Student: The target is the bacterial iron-sulfur cluster assembly protein CyaY, with this sequence: MNDNEFNELADATLTQIETALERSGADLDFAMVSDSVLEIEFADRSKIIVNRHDAAKEIWVAARSGGFHYRWDGSCWQDTRSEEELMAALSRLISEQAREPVLLS

The starting nanobody has this sequence: ELQLVESGGGLVQAGGSLTVSCAASGDLGRRLEMGWSRQAPGKERELVAEIFINGAINYADTVKGRFTISRDNAKNTLYLQMNSLKPEDTAMYYCAAYVLRGTRTKDHWGQGTQVTVSG

Computed backbone of the complex, before any changes:
Amino acid sequence: MNDNEFNELADATLTQIETALERSGADLDFAMVSDSVLEIEFADRSKIIVNRHDAAKEIWVAARSGGFHYRWDGSCWQDTRSEEELMAALSRLISEQAREPVLLS
Amino acid sequence: ELQLVESGGGLVQAGGSLTVSCAASGDLGRRLEMGWSRQAPGKERELVAEIFINGAINYADTVKGRFTISRDNAKNTLYLQMNSLKPEDTAMYYCAAYVLRGTRTKDHWGQGTQVTVSG
């Protein structure tokens, strides 16, 4: 995947995540703090940070439980270690950190 | 511009311990992530450990349980404590930071510090 393909895909993905957060109905504060970084803040002031890493061509997620790297496999973003899909992983991580069910779809 | 300077590398016996340090100076920025990567001769650079601005940590499977990453924000210094060292850990160890300034992000890399594990 070349730089332009990654940039377009990552931009679309960050927008997808932001839109999914808006539609989820969850009482969470979130914002793109740059073109590359989405911050999600929870009631306890903890955060999940989602950012694109251009050199690695990955999406990185930092949650309370740990840091994770996602790589495009041709059809979806997969965790480079567990192979969990990005949107499913975010749903799980956000639900855990919010202490309530949140589904991103 | 951000400057990253590694130190603390050296020669150590297998089973031994070593701590490497990375001092950050200059225009620090918002360091979204800092980490250690390593490159052995003839191999690709690989991520060893990273710590995110919110405190989240990630380790490579090959070092989990043996290495500990930590950060001293007052000194702007990143550490890697390496225990139970193996000859396979021999590599140049690089400090890196992923930094947000305004709307732009950029990787910064140090020059590296050599760790050699004998035996």

Tutor: The structures and binding effects here are model predictions, so experiments might show something different.

Student: Numbering sequentially along each chain, the first mutant is E50Q in the binder's CDR2. E50 lies against target H69 and hydrogen-bonds to it. What does the amide do?

Tutor: Predicted binding is greatly reduced, and no reliable pose emerges. Glutamine keeps nearly the same shape, which suggests that the negative charge matters beside H69.

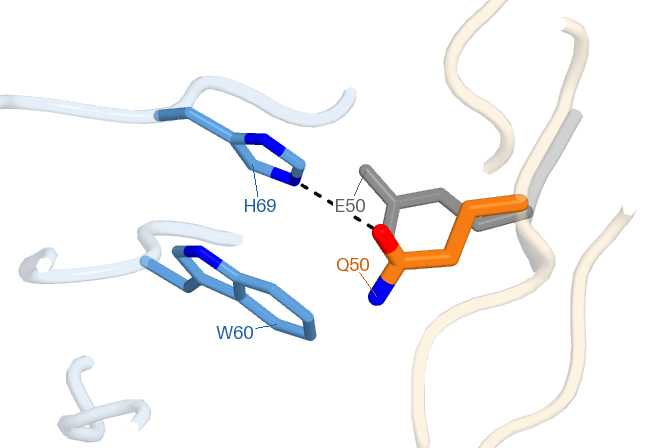
E50Q is shown near target W60 and H69, with the old side chain gray, the new one orange and target residues blue. Only one of the repeated predictions is pictured each time, with dashes for its possible hydrogen bonds; some don't hold up in repeat predictions, and the text doesn't count them.

Student: What about I57T in CDR2? The isoleucine only grazes target G66 and G67.

Tutor: That gives a large predicted loss, with the binder's placement uncertain. Such light contacts don't explain it, though isoleucine may help support the shape of CDR2.

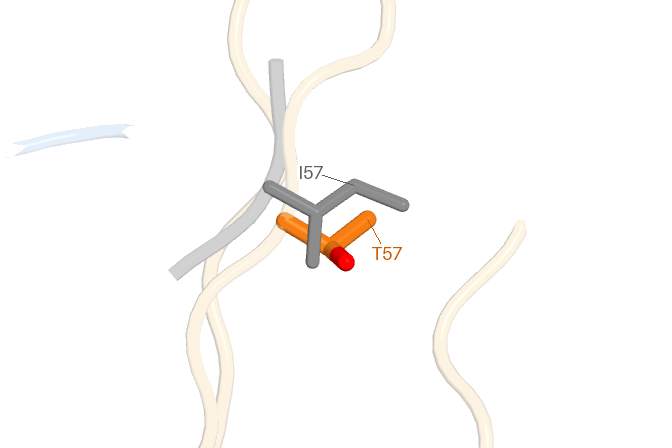
I57T is shown with no target residue near enough to be drawn.

Student: F52, also in CDR2, rests against target W60, A62 and G67. How does F52M fare?

Tutor: Predicted binding is sharply reduced, and the model cannot settle on a pose. A flexible methionine probably covers this patch of strand less well than a flat, rigid ring.

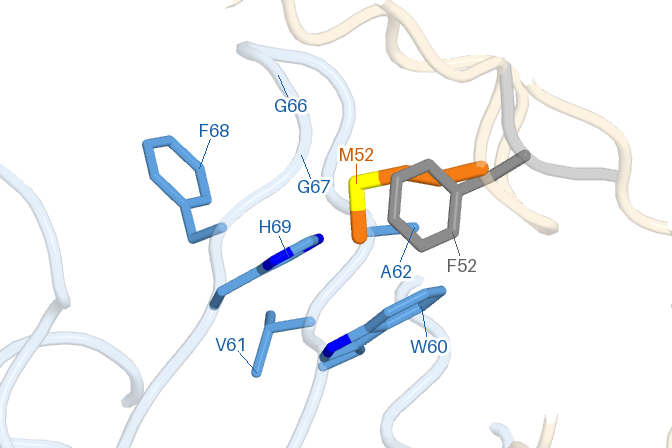
F52M is overlaid on the earlier pose, near target W60, A62 and G67.

Student: And E50R, replacing the glutamate that bonds to target H69?

Tutor: The predicted loss is large, with no dependable new contacts to describe. Arginine reverses the charge and adds length, and either could disrupt the pairing with H69.

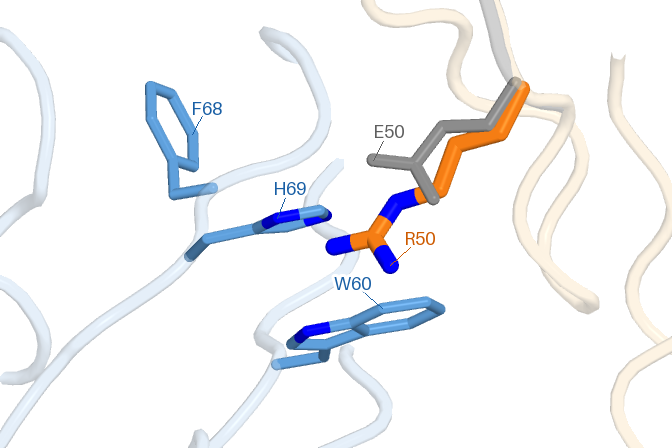
E50R is overlaid on the earlier pose, near target W60, F68 and H69.

Student: In CDR2, N58 touches target G67 and hydrogen-bonds to target R81. What happens with N58K?

Tutor: Predicted binding is much reduced, leaving the complex poorly defined. Lysine cannot accept a hydrogen bond from R81, and the two positive charges likely repel.

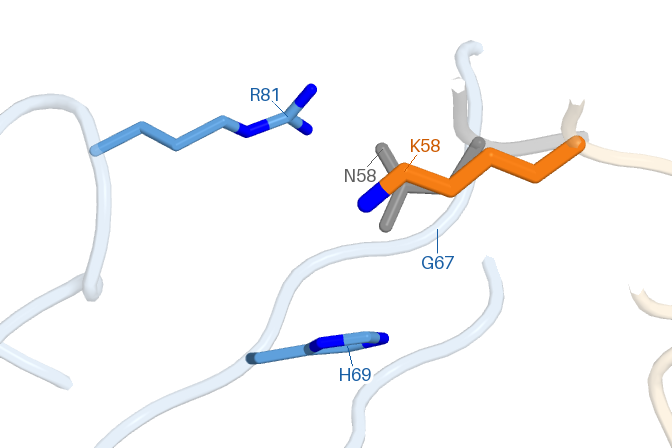
N58K is shown with target G67, H69 and R81.

Student: F52H puts a different ring where phenylalanine meets target W60, A62 and G67. What follows?

Tutor: A large predicted loss follows, without a trustworthy pose. Histidine is smaller and more polar, so aromatic character alone seems insufficient.

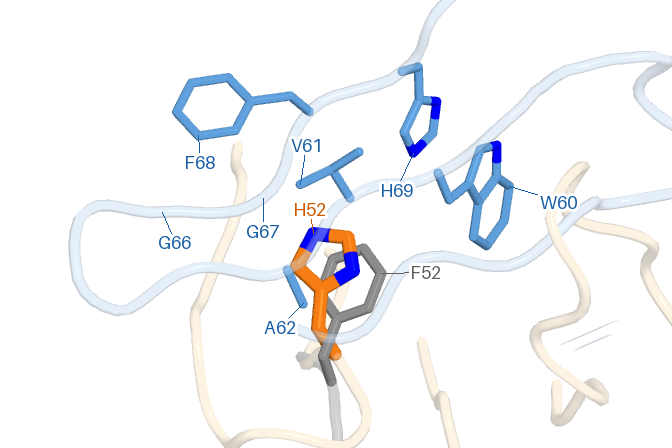
F52H is overlaid on the earlier pose, beside target W60, A62 and G67.

Student: R30 in CDR1 forms a salt bridge with target E39, but also sits near the positive target K47. What does R30H do?

Tutor: It strongly reduces predicted binding, and the binder has no clear placement. A short, mostly neutral histidine probably cannot maintain the link to E39. The starting sequence is still the working design.

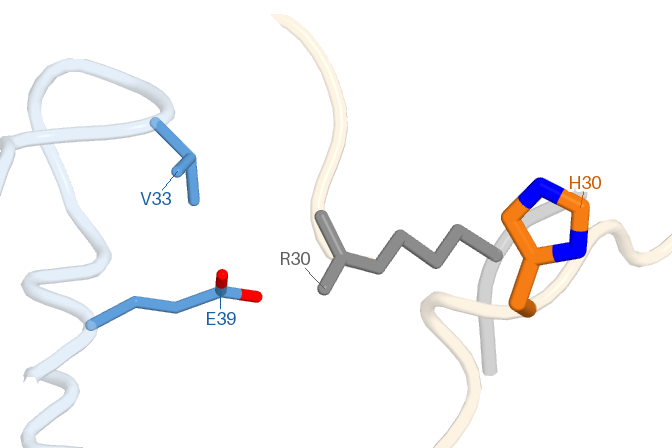
R30H is shown with target V33 and E39.

Student: How about N58Y, at the asparagine that contacts target G67 and R81?

Tutor: Predicted binding is improved, and this mutant becomes the working design. Y58 lies against target H69 and R81, while binder E50 shifts its packing from H69 to target W60 and keeps its hydrogen bond. The broad ring plausibly offers enough surface to outweigh the lost bond to R81.

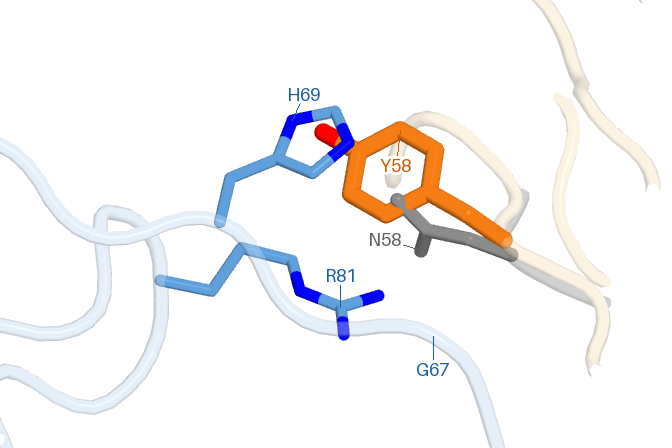
N58Y is shown with target G67, H69 and R81.

Student: A56 in CDR2 sits against target A62 and G66. What does A56M do to the new working design?

Tutor: It brings a large predicted loss and no reliable pose. The alanine methyl seems to occupy a tight space near the target's backbone, with little room for a longer chain.

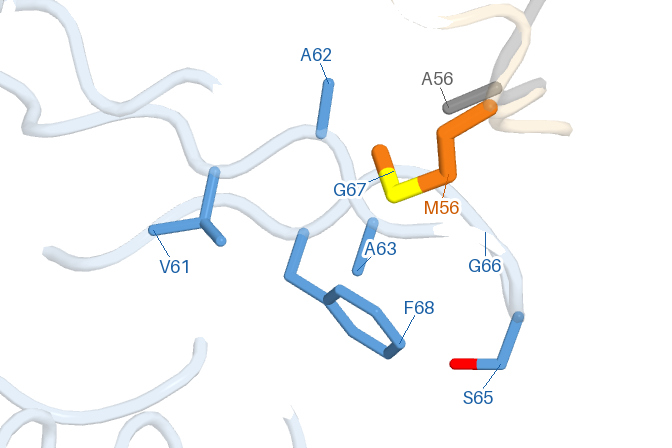
A56M is overlaid on the earlier pose, near target A62, A63, G66 and G67.

Student: What about R30Y, replacing the arginine that pairs with target E39 near K47?

Tutor: Predicted binding is essentially unchanged, so the working design keeps R30. Y30 hydrogen-bonds to E39, and binder L32 gains contact with target V37. Tyrosine may reach E39 where histidine could not, although those two edits are made on different backgrounds.

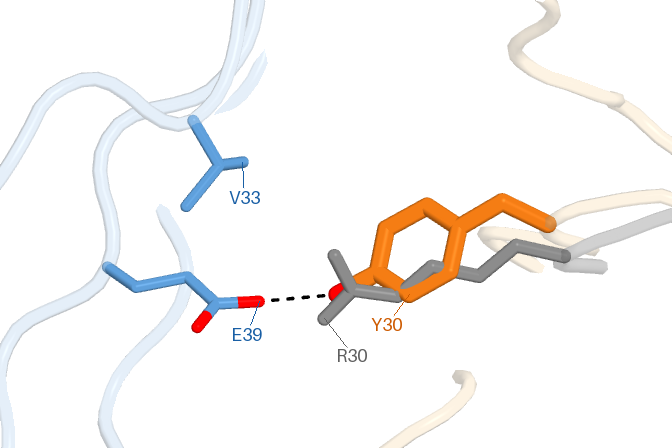
R30Y is shown with target V33 and E39.

Student: Binder Y58 now rests on target H69 and R81. How does Y58L compare?

Tutor: There is no clear predicted gain or loss, and Y58 stays. Leucine contacts target G67 and H69, and binder N54 picks up packing against target A62. An uncharged packing surface appears to be enough here, even without a ring.

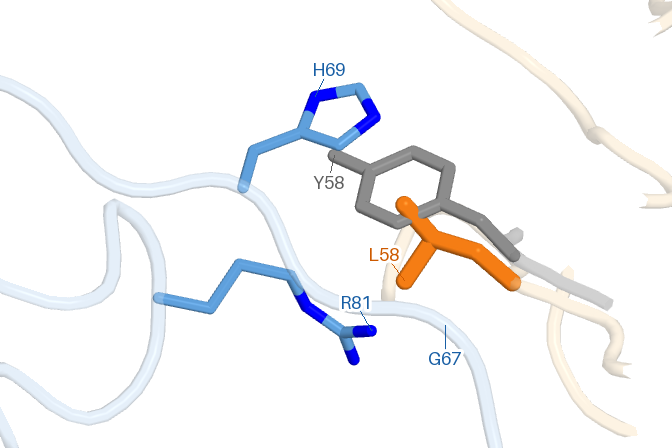
Y58L is shown with target G67, H69 and R81.

Student: With Y58 in place, binder F52 still meets target W60, A62 and G67. What does F52M do in this setting?

Tutor: Predicted binding is again greatly reduced, with the pose unresolved. The contacts at binder position 58 apparently cannot make up for losing the phenyl ring.

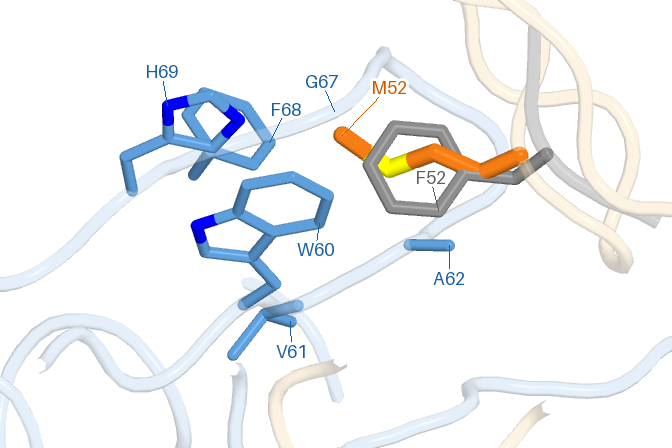
F52M is overlaid on the earlier pose, with target W60, A62, G67 and H69.

Student: And Y58R, exchanging the ring that touches target H69 and R81 for arginine?

Tutor: The result is a large predicted loss, with no dependable arrangement of the two proteins. Lysine and arginine both fare badly where tyrosine and leucine are accepted, which points to repulsion from R81.

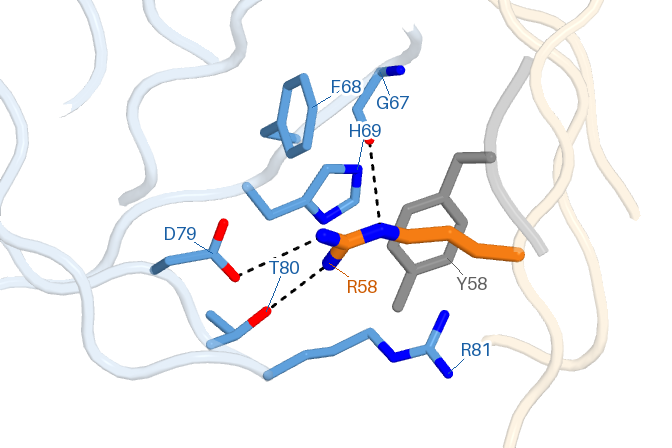
Y58R is shown near target G67, H69, D79 and R81.

Student: What does A56L do, where alanine contacts target A62 and G66?

Tutor: Predicted binding is heavily reduced, and new contacts cannot be assigned. Leucine and methionine are both hydrophobic and much larger than alanine, so crowding is the likely shared cause.

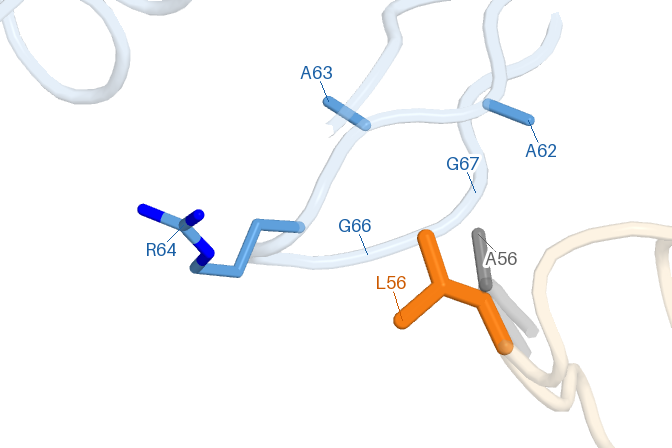
A56L is shown near target A62, A63, G66 and G67.

Student: Binder E50 now lies against target W60 while bonding to target H69. How does E50L fare?

Tutor: It suffers a large predicted loss and lacks a convincing pose. Leucine might suit a tryptophan neighbour, but its side chain cannot hydrogen-bond. Together with glutamine and arginine, it suggests that the carboxylate itself is needed.

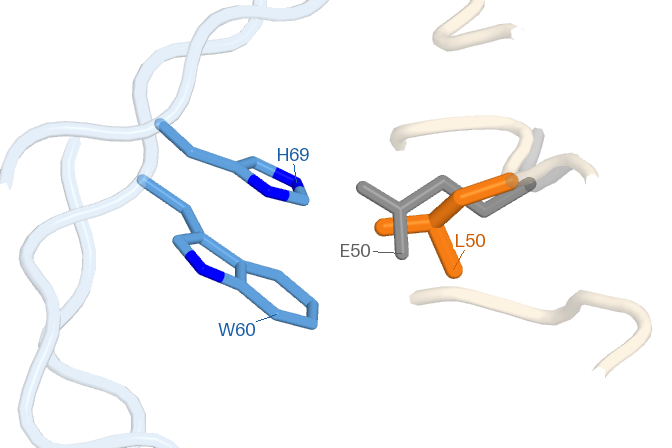
E50L is overlaid on the earlier pose, near target W60 and H69.

Student: E33 in CDR1 hydrogen-bonds to target N51 and leans on target W60. What happens with E33A?

Tutor: There is a predicted gain, and E33A joins N58Y in the working design. Alanine only brushes W60, but in the binder's CDR3, Y98 now meets W60 and T103 meets target D35. Binder R30 is no longer close to target K47, though binder R104 approaches another positive residue, target R52. Removing glutamate may avoid the cost of partly burying a charge and let Y98 settle against the tryptophan.

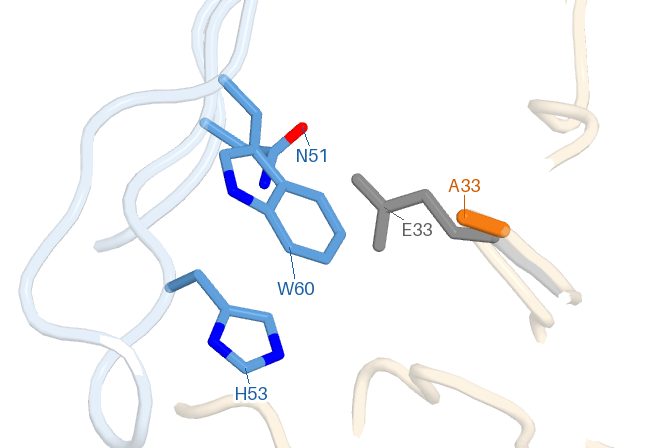
E33A is shown with target N51, H53 and W60.

Student: D107 in CDR3 hydrogen-bonds to target H53. What about D107H?

Tutor: Predicted binding is reduced by a wide margin, with no secure pose, so D107 stays. A compact carboxylate is probably a better partner for H53 than a bulkier, mostly neutral ring.

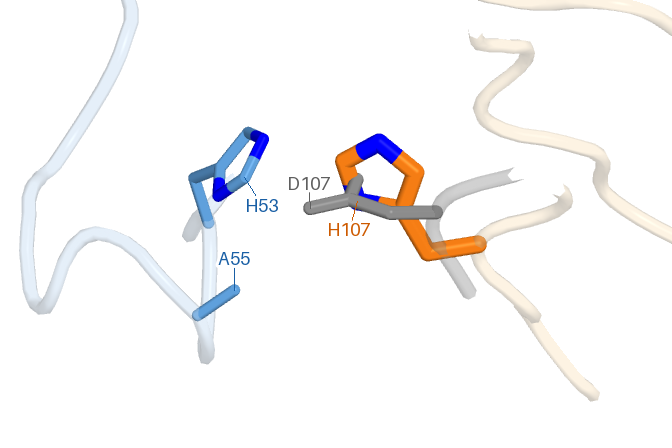
D107H is shown with target H53 and A55.

Student: I53 in CDR2 makes only glancing contact with target I49. What does I53V do?

Tutor: It improves predicted binding and enters the working design. Valine still just skims I49, while binder R104 gains packing against target R52. The local contacts don't explain the gain, though a smaller side chain might let the loops adjust.

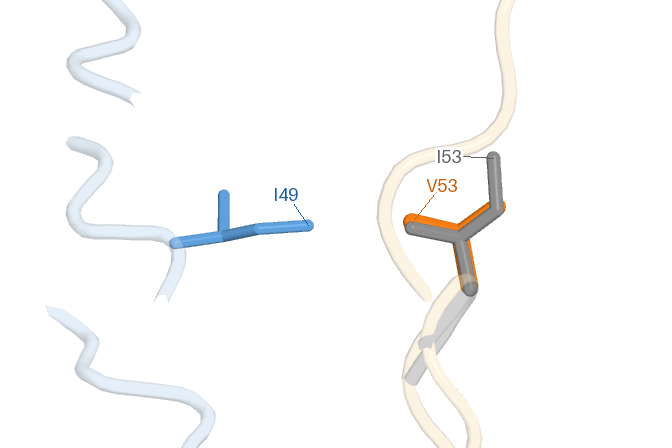
I53V is shown with target I49.

Student: Which design is best overall?

Tutor: The one carrying E33A, I53V and N58Y, with a large predicted gain over the start and a confidently modelled interface. Its sequence is: ELQLVESGGGLVQAGGSLTVSCAASGDLGRRLAMGWSRQAPGKERELVAEIFVNGAIYYADTVKGRFTISRDNAKNTLYLQMNSLKPEDTAMYYCAAYVLRGTRTKDHWGQGTQVTVSG

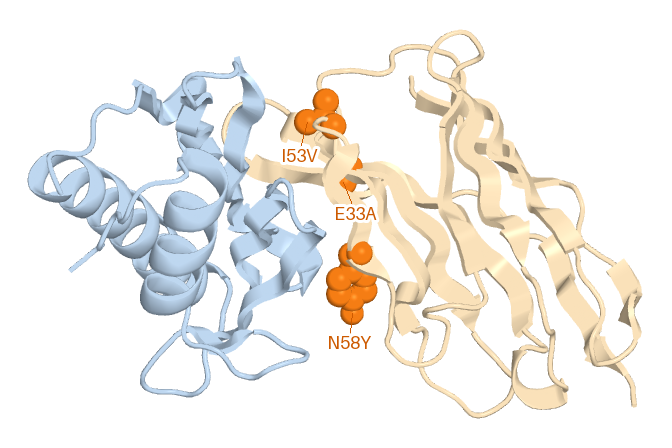
The whole final complex has the target in pale blue and the binder in pale orange, with the side chains changed by E33A, I53V and N58Y as orange spheres.

Student: So what does this target want from a binder?

Tutor: The predictions favor a closely fitted CDR2 over target W60, A62, G66 and G67. On the binder, that means a phenyl ring at 52, a small alanine at 56 and isoleucine rather than threonine at 57. They also favor glutamate at 50 to bond with target H69, and an uncharged packing residue, tyrosine or leucine, at 58 near target H69 and R81.

Around that core, binder position 30 does best with a side chain that reaches target E39, either arginine or tyrosine, and position 107 with aspartate facing target H53. Smaller residues are favored at two binder sites: alanine at 33, with Y98 then meeting target W60, and valine at 53. Binder N54 and T105 also form modelled hydrogen bonds, to the backbone of target K47 and A62 and to target D54 respectively, though no mutant tests them.

The predictions argue against positive charge at binder position 58, bulk at 56, methionine or histidine at 52, histidine at 30 or 107, and giving up the carboxylate at 50.